Fitting a small helical binder to a DUF3108 protein

A tryptophan sits on a strand of the target, just before a short loop and a run of greasy side chains. The target is a DUF3108 domain-containing protein from Bacteroidales, possibly just one domain of it, and the binder is a 76-residue minibinder that meets it with two helices. Every structure and outcome here is a computed view of the interface, and none is a laboratory measurement.

The target: MNYDIYFKWGLLMSRAGEASLSFGKATYQGQSASRYRLLFRTVKLFESVYRMRDTMDCYYAPDYSLLFSSKHTHENHYHLMDELTFSYPDRRTSIRSHRYTPTETKIDTTLIVRSGCTFDMLGATFFLRTLDRKKLKTGDAFPMTVAIGKDLVKISCRYQGQAVVERGNIKYRTLHFSVDIYDKAFTQTKAAAELWIGDDDNFIPVKIRSKLKIGYAEVHYRNASGLKAPLHCRIETKR

The starting binder: MSKKREKKKEAAFELAMFIENYKELKKKMKKLKKMAKDGSDDEDFKDFLKEVMKYADDLIEMADDFIQFLKDNFLQ

Structure prediction before any mutation:
């Protein structure tokens, strides 16, 4: 699945990058797994002023338990790895968070989560694919915990109802979710991100919008190959 | 170190955003001038002028925020 990334501020808009999202069968430490991979790169003027080549990977067991997550930040000449290794001793979630460069370790710690589902950033985005879309009701909330560095961040994905997303002459039937973020002091950032997921059996992201310090970023679906089923959420508007 | 890199990244992206939309404003101004010369329909000209004015206001606002960001993070 291929995406275009725009920065927006009011009427201002710039295409800042592109991303690809792929998923399939994989092997993790000799075990059957699924892998979700996100590749991101800057384009055009953004590439010239700040080159980005980021890779995120998530590995899931067949039962959807998260096994391993990594983010390779490659920005100009800077390289940083963020690794999360998941284990489930005694019905708890134990997460080794290991952040490093080629020359130093910045974080190496273990986070313990007593209860609830805990994800990395990419895994939280794909949790929604485990939902039964036919049972969703407006207002349904899905609390999650996301491990980022040394922190456990609480979020809530709330189903907002059906929406039509347009890109050029193409319309998509979607399921709209908002994402709220809570800090350690229970301070809330409402609608820090919004997701529009295609309303078909593919259940793929069609649009993502994220708040930034200045304006917002929008990720727009462009095309895909190897989809399991036809993209029935697409509504042709061409005459 | 990480905070300095993130500040440099944010500055670079805000600069790129400004440069690209400044070029776009120049294109809109050129189109507006052509519409005036070609005797475009008054309603179409008025609508496009309003669009260009709103676009310019947004660019100025973004630039003001960018200047403040630079002051807060690199000049003091």
């Amino acid at each position: 699945m291929n995406y275009d990334i725009y920065f927006k501020w009011g009427l201002l808009m710039s295409r800042a990058g592109e991303a690809s999202l792929s998923f399939g069968k994989a092997t993790y430490q000799g075990q059957s797994a699924s892998r979700y991979r996100l590749l991101f790169r800057t384009v055009k003027l953004f590439e010239s002023v700040y080159r980005m080549r980021d890779t995120m990977d998530c590995y899931y067991a067949p039962d959807y338990s998260l096994l391993f997550s990594s983010k390779h930040t490659h920005e100009n000449h800077y390289h940083l790895m963020d690794e999360l290794t998941f284990s489930y001793p005694d019905r708890r979630t134990s997460i080794r968070s290991h952040r490093y460069t080629p020359t130093e370790t910045k974080i190496d710690t273990t986070l313990i989560v007593r209860s609830g589902c805990t994800f990395d950033m990419l895994g939280a985005t794909f949790f929604l694919r485990t939902l039964d879309r036919k049972k969703l009701k407006t207002g349904d909330a899905f609390p999650m915990t996301v491990a980022i560095g040394k922190d456990l961040v609480k979020i809530s994905c709330r189903y907002q109802g059906q929406a039509v997303v347009e890109r050029g002459n193409i319309k998509y039937r979607t399921l709209h979710f908002s994402v709220d973020i809570y800090d350690k002091a229970f301070t809330q950032t409402k609608a820090a991100a919004e997701l529009w997921i295609g309303d078909d059996d593919n259940f793929i992201p069609v649009k993502i919008r994220s708040k930034l310090k200045i304006g917002y970023a929008e990720v727009h679906y462009r095309n895909a190959s190897g989809l399991k089923a036809p993209l029935h959420c697409r509504i042709e508007t061409k005459r | 170190m990480s905070k300095k890199r993130e500040k440099k990244k944010e500055a670079a992206f805000e600069l790129a955003m400004f440069i690209e939309n400044y070029k776009e404003l120049k294109k809109k101004m050129k189109k507006l001038k052509k519409m005036a010369k070609d005797g475009s329909d008054d309603e179409d000209f008025k609508d496009f002028l309003k669009e260009v004015m709103k676009y310019a206001d947004d660019l100025i606002e973004m630039a003001d925020d960018f200047i403040q960001f630079l002051k807060d993070n690199f000049l003091q």

The binder's first helix lies across the target's Phe7, Leu45, Phe46 and Tyr50. Its second covers that tryptophan, Trp9, along with the target's Leu11 and Leu12. Each round edits the incumbent, the best binder so far, and is judged against it.

Does tyrosine in place of Met17 make a stronger binder, a weaker one, or no change? A much weaker one, by prediction. The binder's methionine nestles against the target's Phe7, Lys8, Leu12 and Met13, while the variant has no reliable placement. A rigid ring with a hydroxyl probably cannot follow the contours that a flexible chain does.

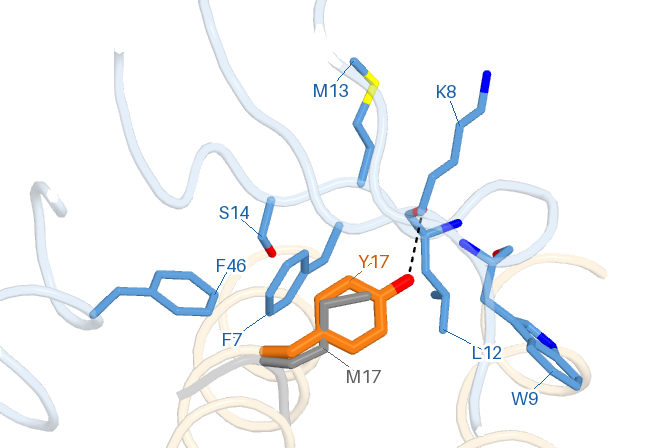
Tyrosine in place of Met17 near the target's Phe7, Lys8, Leu12 and Met13, with the old side chain gray, the new one orange and target residues blue. Only one of the repeated predictions is pictured each time, with dashes for its possible hydrogen bonds; some don't hold up in repeat predictions, and the text doesn't count them.

Is binding better or worse with alanine in place of Arg5, methionine in place of Ala12 and glutamate in place of Asp58? Far worse in the model, which finds no convincing complex. In the incumbent, Arg5 forms a salt bridge with the target's Glu75, Ala12 touches its Val49 and Tyr50, and Asp58 hydrogen bonds to its Leu11 backbone. Any of the three edits could be responsible.

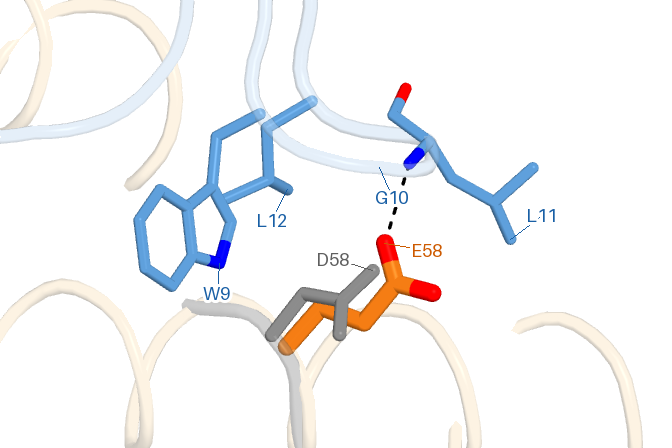
Glutamate in place of Asp58, beside the target's Trp9, Leu11 and Leu12.

Does lysine in place of Asn21 improve binding, or is it a liability? It is predicted to be a serious liability. The binder's asparagine hydrogen bonds to the target's Ser14 and Met13 backbone, and the lysine variant cannot be placed with confidence. A short amide both donates and accepts hydrogen bonds, which a long, donor-only lysine is unlikely to imitate.

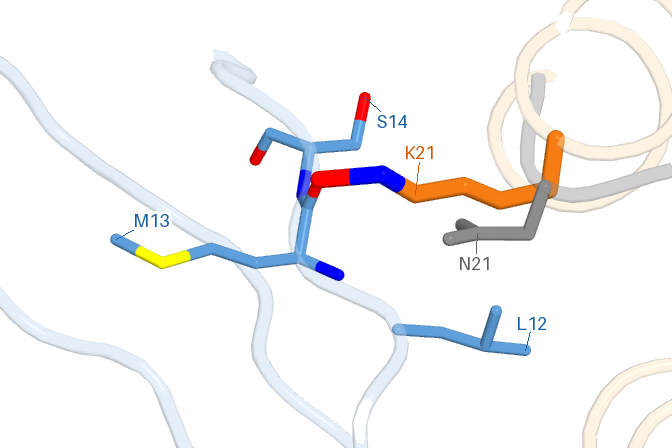
Lysine in place of Asn21, with the target's Leu12, Met13 and Ser14.

What happens to complex formation with glutamine in place of Arg5, leucine in place of Lys9 and valine in place of Lys54? It is predicted to be strongly disfavored, with no dependable pose. The edits remove both of the binder's salt bridges to the target's Glu75 and alter a contact with its Leu11. Leaving that acid unpartnered is a plausible cost, though it is not tested separately.

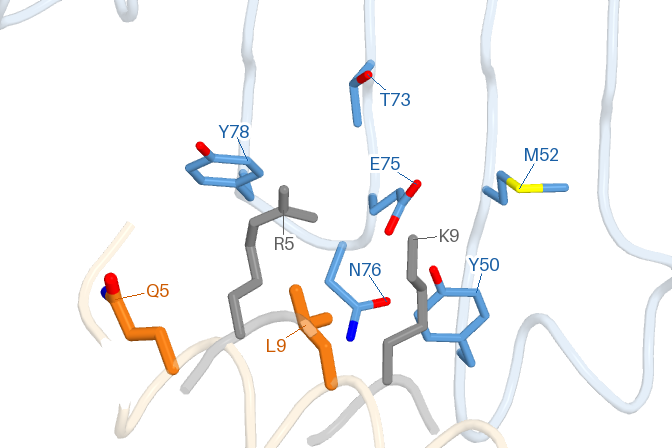
Leucine in place of Lys9 and glutamine in place of Arg5, near the target's Tyr50, Glu75 and Tyr78.

Is binding enhanced by valine in place of Leu59? No, the prediction has it sharply diminished, and the binder's position becomes uncertain. The leucine rests on the target's Leu12. Valine is shorter and less comfortable in a helix, so it may both miss that contact and unsettle the binder.

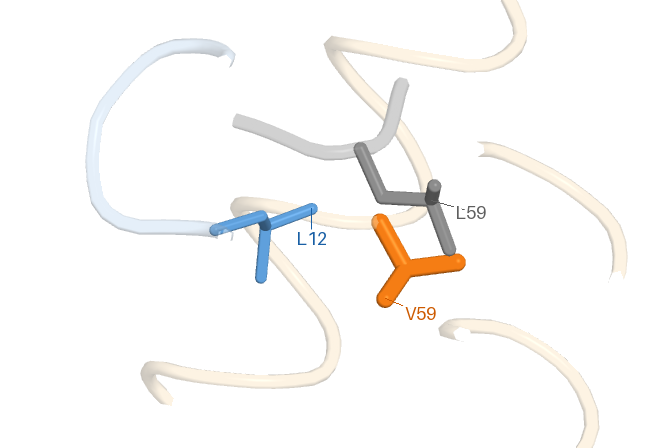
Valine in place of Leu59, next to the target's Leu12.

Stronger, weaker or unchanged: where does phenylalanine in place of Met62 land? Stronger, by prediction, and this becomes the incumbent. The ring keeps methionine's partners on the target, Trp9, Leu12 and Ile214, and probably offers them a broader, firmer surface. The binder's Asp58 gains packing against Trp9 and Leu11, although its Asp65 leaves Trp9 and its Arg5 loses the salt bridge.

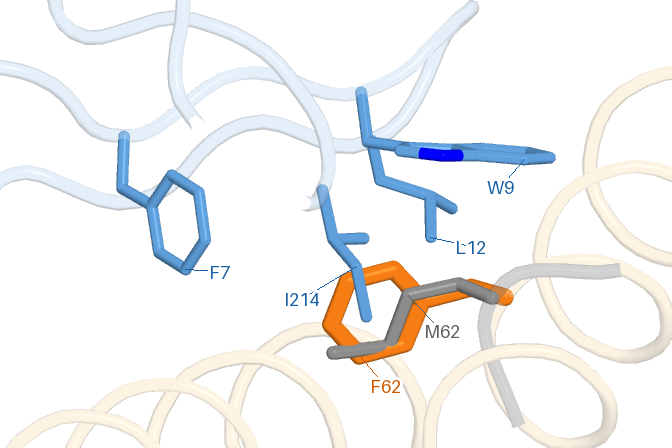
Phenylalanine in place of Met62, among the target's Trp9, Leu12 and Ile214.

Does isoleucine in place of Ala16 leave binding better or worse? Worse, the model says. Isoleucine adds the target's Val49 to alanine's contacts with Leu45 and Phe46, and the binder's Arg5 regains its salt bridge. But the binder's Ile19 loses Leu45, and its Glu20 loses Phe46 and a hydrogen bond to the target's Ser14. The extra bulk seems to prop the helix away from its neighbors.

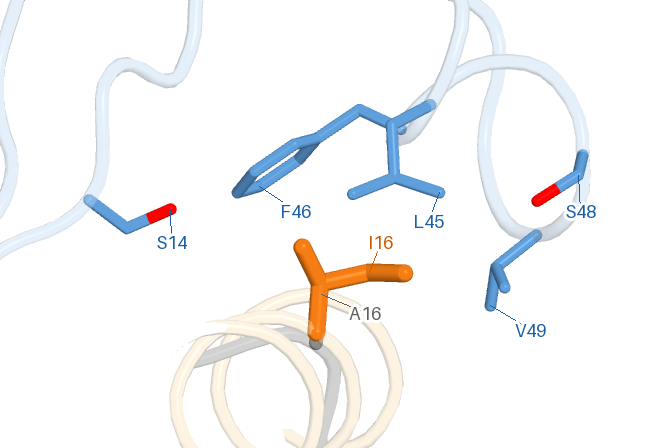
Isoleucine in place of Ala16, facing the target's Leu45, Phe46 and Val49.

Are tyrosine in place of Ala16, valine in place of Asn21 and asparagine in place of Asp58 an improvement or a liability? A major predicted liability, leaving no trustworthy pose. Tyrosine may crowd the target's Leu45 and Phe46, valine cannot make the old side-chain hydrogen bonds, and asparagine removes a charge beside the target's loop. Their shares cannot be separated.

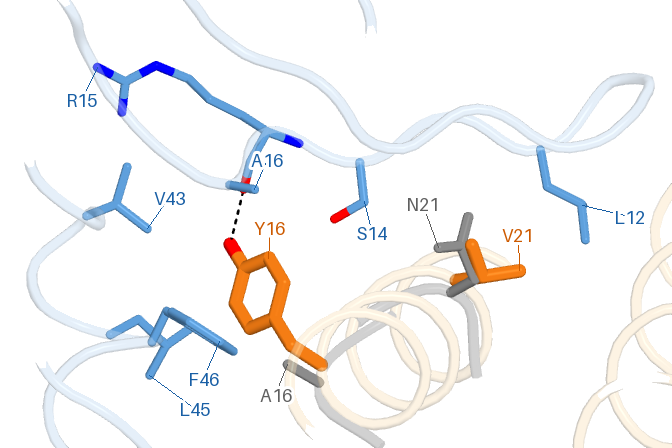
Tyrosine in place of Ala16 and valine in place of Asn21, near the target's Leu12, Ser14, Leu45 and Phe46.

How does the complex fare with aspartate in place of Glu10, serine in place of Asp58 and glutamine in place of Glu61? Its formation is predicted to be disfavored. The salt bridge to the target's Lys213 survives, as does position 61's contact with its Trp9. Serine still hydrogen bonds to the target's Leu11 backbone but no longer packs against Trp9 or Leu11. That loss may matter, and new bonds from the binder's Arg5 do not rescue the variant.

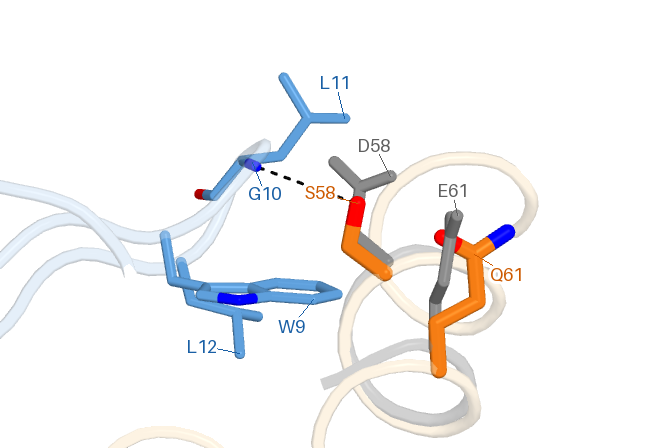
Serine in place of Asp58 and glutamine in place of Glu61, by the target's Trp9, Leu11 and Leu12.

Do aspartate in place of Glu20, glutamine in place of Glu24 and phenylalanine in place of Glu61 enhance binding? Yes, predicted binding improves, and all three enter the incumbent. Asp20 gives up the target's Leu45 and Phe46 but keeps the hydrogen bond to its Ser14. Gln24 reaches the target's Met13 backbone, where glutamate had no steady contact, and Phe61 lies against its Trp9. The binder's Arg5 also bonds to the target's Tyr50 and Glu75. Richer hydrogen bonding along the strand is an attractive explanation, but the credit is shared.

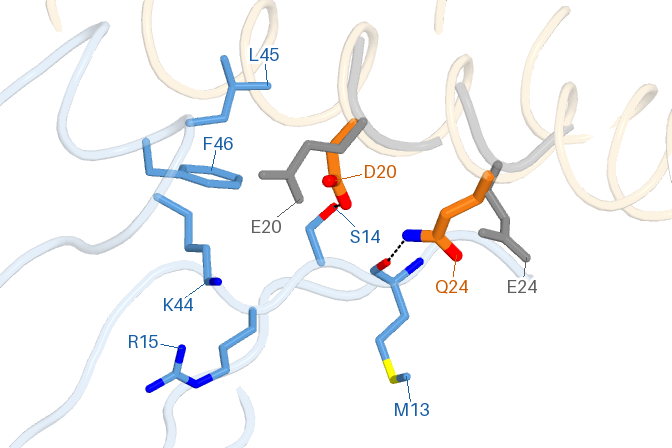
Aspartate in place of Glu20 and glutamine in place of Glu24, near the target's Met13, Ser14, Leu45 and Phe46.

Is the binder stronger, weaker or the same with phenylalanine in place of Tyr55, alanine in place of Phe61 and phenylalanine in place of its own Leu75? It is predicted to be much weaker, without a settled pose. Tyr55 covers the target's Leu11 and Leu12, Phe61 meets its Trp9, and Leu75 has no steady target contact. These contacts do not reveal which edit hurts.

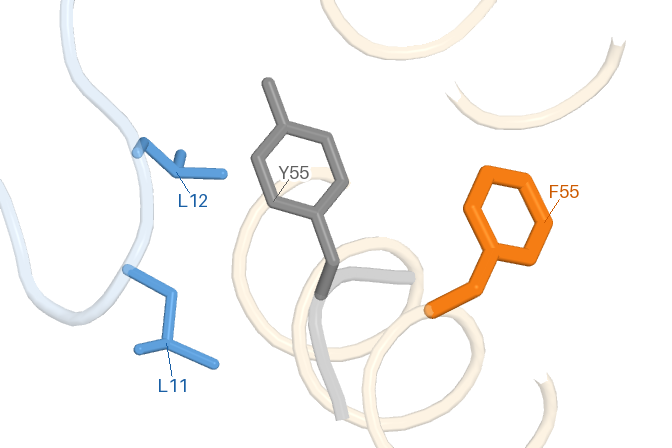
Phenylalanine in place of Tyr55, laid onto the earlier design's pose beside the target's Leu11 and Leu12.

With leucine in place of Ala12, valine in place of Met17 and alanine in place of Phe61, does the binder hold the target better or worse than the incumbent does? Worse, as modelled. The new leucine keeps the target's Val49 but loses its Tyr50. Valine touches the target's Phe7 and Phe46 but lets go of Lys8, Leu12 and Met13, while alanine still reaches Trp9. The binder's Phe13 also loses the target's Tyr50 and Met52, suggesting a poorer seat for the first helix.

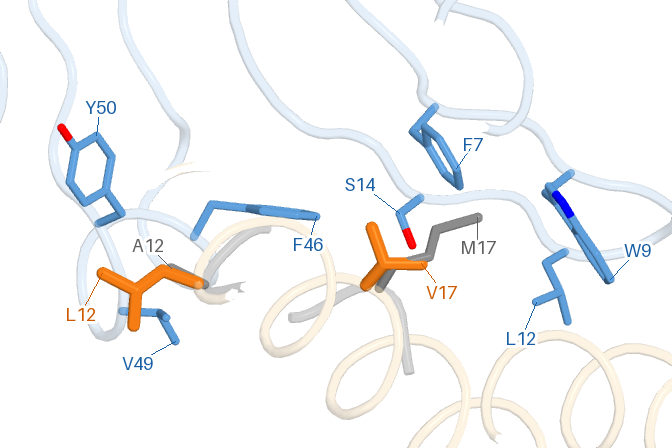
Valine in place of Met17 and leucine in place of Ala12, with the target's Phe7, Leu12, Phe46, Val49 and Tyr50.

Is threonine in place of Ala12 a help or a liability? A large liability, in the prediction. Threonine keeps the target's Val49 and Tyr50, yet packing slips along the helix: the binder's Lys9, Met17 and Ile19 lose it with the target's Glu75, Met13 and Leu45, respectively. A polar, branched residue may sit badly here, although the contacts scarcely explain so large a drop.

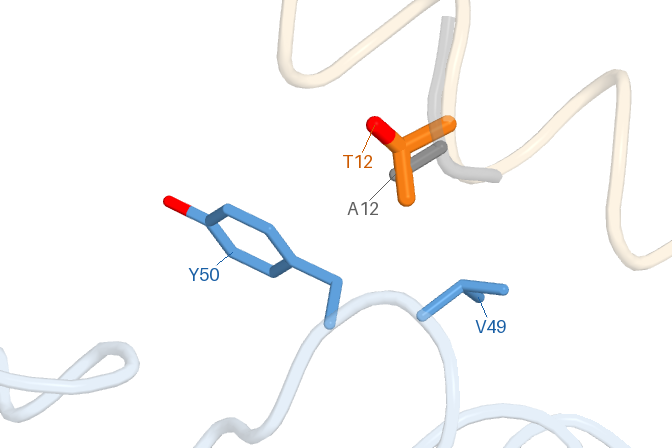
Threonine in place of Ala12, against the target's Val49 and Tyr50.

What do valine in place of Met17, phenylalanine in place of Tyr55 and serine in place of Ile60 do to complex formation? They are predicted to disfavor it heavily, and no clear pose emerges. The first two alter residues that flank the target's Leu12. Ile60 has no steady target contact, but serine there could weaken the binder's own fold. Both variants lacking Tyr55's hydroxyl fare very poorly, though neither isolates it.

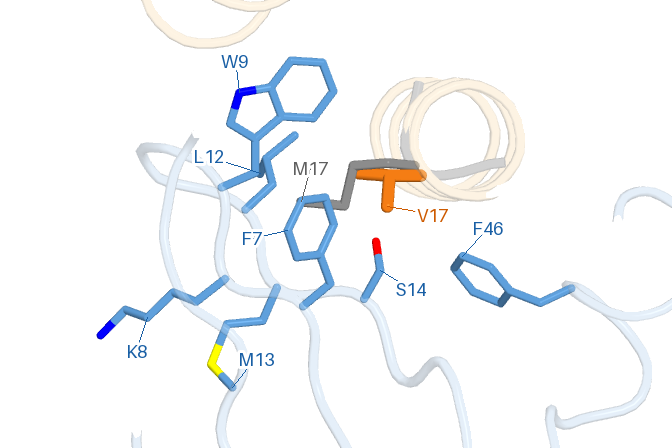
Valine in place of Met17, near the target's Phe7, Lys8, Leu12 and Met13.

Is binding enhanced by methionine in place of Phe13, lysine in place of Glu14 and alanine in place of Phe61? No, it is predicted to be essentially unaltered, so the incumbent stays. Methionine keeps the target's Phe46 and Tyr50, trading Thr42 and Met52 for Phe7. Lysine leans on the target's Ile214, which glutamate only grazes, and alanine retains Trp9. These positions appear tolerant, unless gains and losses cancel.

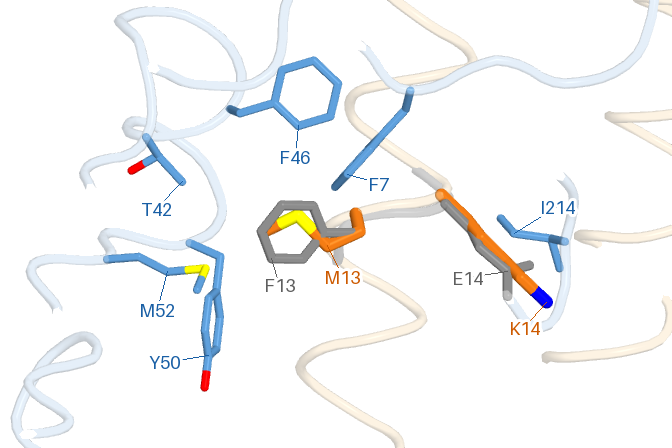
Methionine in place of Phe13 and lysine in place of Glu14, among the target's Phe7, Phe46, Tyr50 and Ile214.

Do glutamine in place of the binder's Lys8, isoleucine in place of Ala16 and alanine in place of Phe61 give a stronger, weaker or equal binder? A weaker one, by prediction. Position 8 makes no steady contact either way, and alanine keeps the target's Trp9. Isoleucine again adds the target's Val49, while the binder's Arg5 loses its bonds to Tyr50 and Glu75. Having hurt on its own, isoleucine is the likeliest cause.

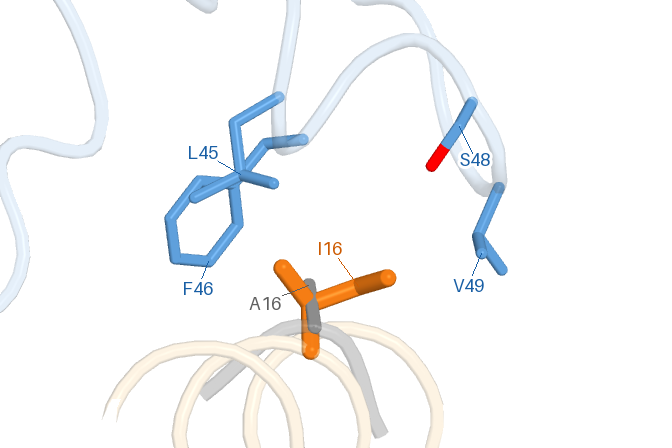
Isoleucine in place of Ala16, beside the target's Leu45, Phe46 and Val49.

Is binding better or worse with tyrosine in place of Glu14, isoleucine in place of Met29 and alanine in place of Phe61? Better, the model predicts, and all three are kept. Tyrosine packs against the target's Ile214, a more natural partner for a ring than for an acid. Ile29 stays clear of the target, and Ala61 still touches its Trp9. The binder's Met17 gains the target's Phe46, while its Phe13 loses Tyr50. Tyrosine may drive the gain, but no variant isolates it.

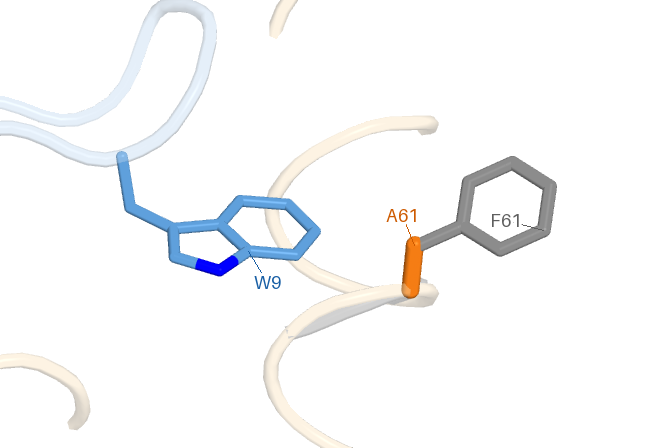
Alanine in place of Phe61, next to the target's Trp9.

That variant is the best overall, predicted to bind far better than the start and with a confidently modelled interface. It carries Tyr14, Asp20, Gln24, Ile29, Ala61 and Phe62.

Its sequence: MSKKREKKKEAAFYLAMFIDNYKQLKKKIKKLKKMAKDGSDDEDFKDFLKEVMKYADDLIAFADDFIQFLKDNFLQ

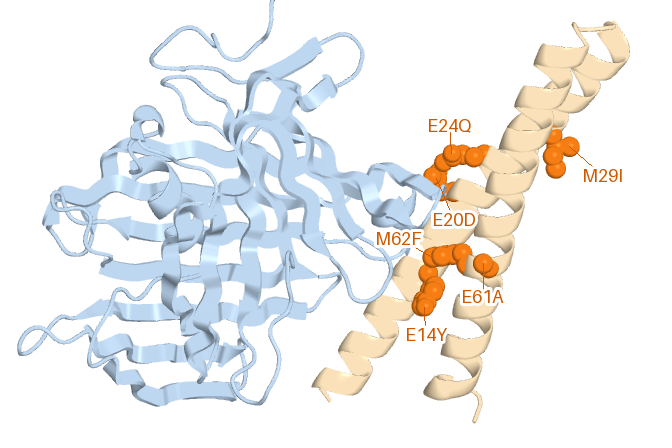
The whole final complex, with the target pale blue, the binder pale orange and side chains that differ from the start as orange spheres.

The predictions favor a binder that covers the target's Trp9, Leu11 and Leu12 with phenylalanine at 62, leucine at 59 and probably tyrosine at 55. Binder position 61 does not appear to need a ring. On the first helix, they favor flexible methionine at 17, a hydrophobic residue at 13 against the target's Phe7 and Phe46, and perhaps an aromatic at 14 against its Ile214.

Around that core, they favor Asn21, Asp20 and Gln24 for hydrogen bonds to the target's Met13 and Ser14, and Asp58 against its Leu11 backbone. The best design also pairs Arg5 and Lys9 with the target's Glu75, and Glu10 with its Lys213, though none of these is tested alone. The predictions argue against anything larger than alanine at binder positions 12 and 16, tyrosine at 17, lysine at 21 and valine at 59.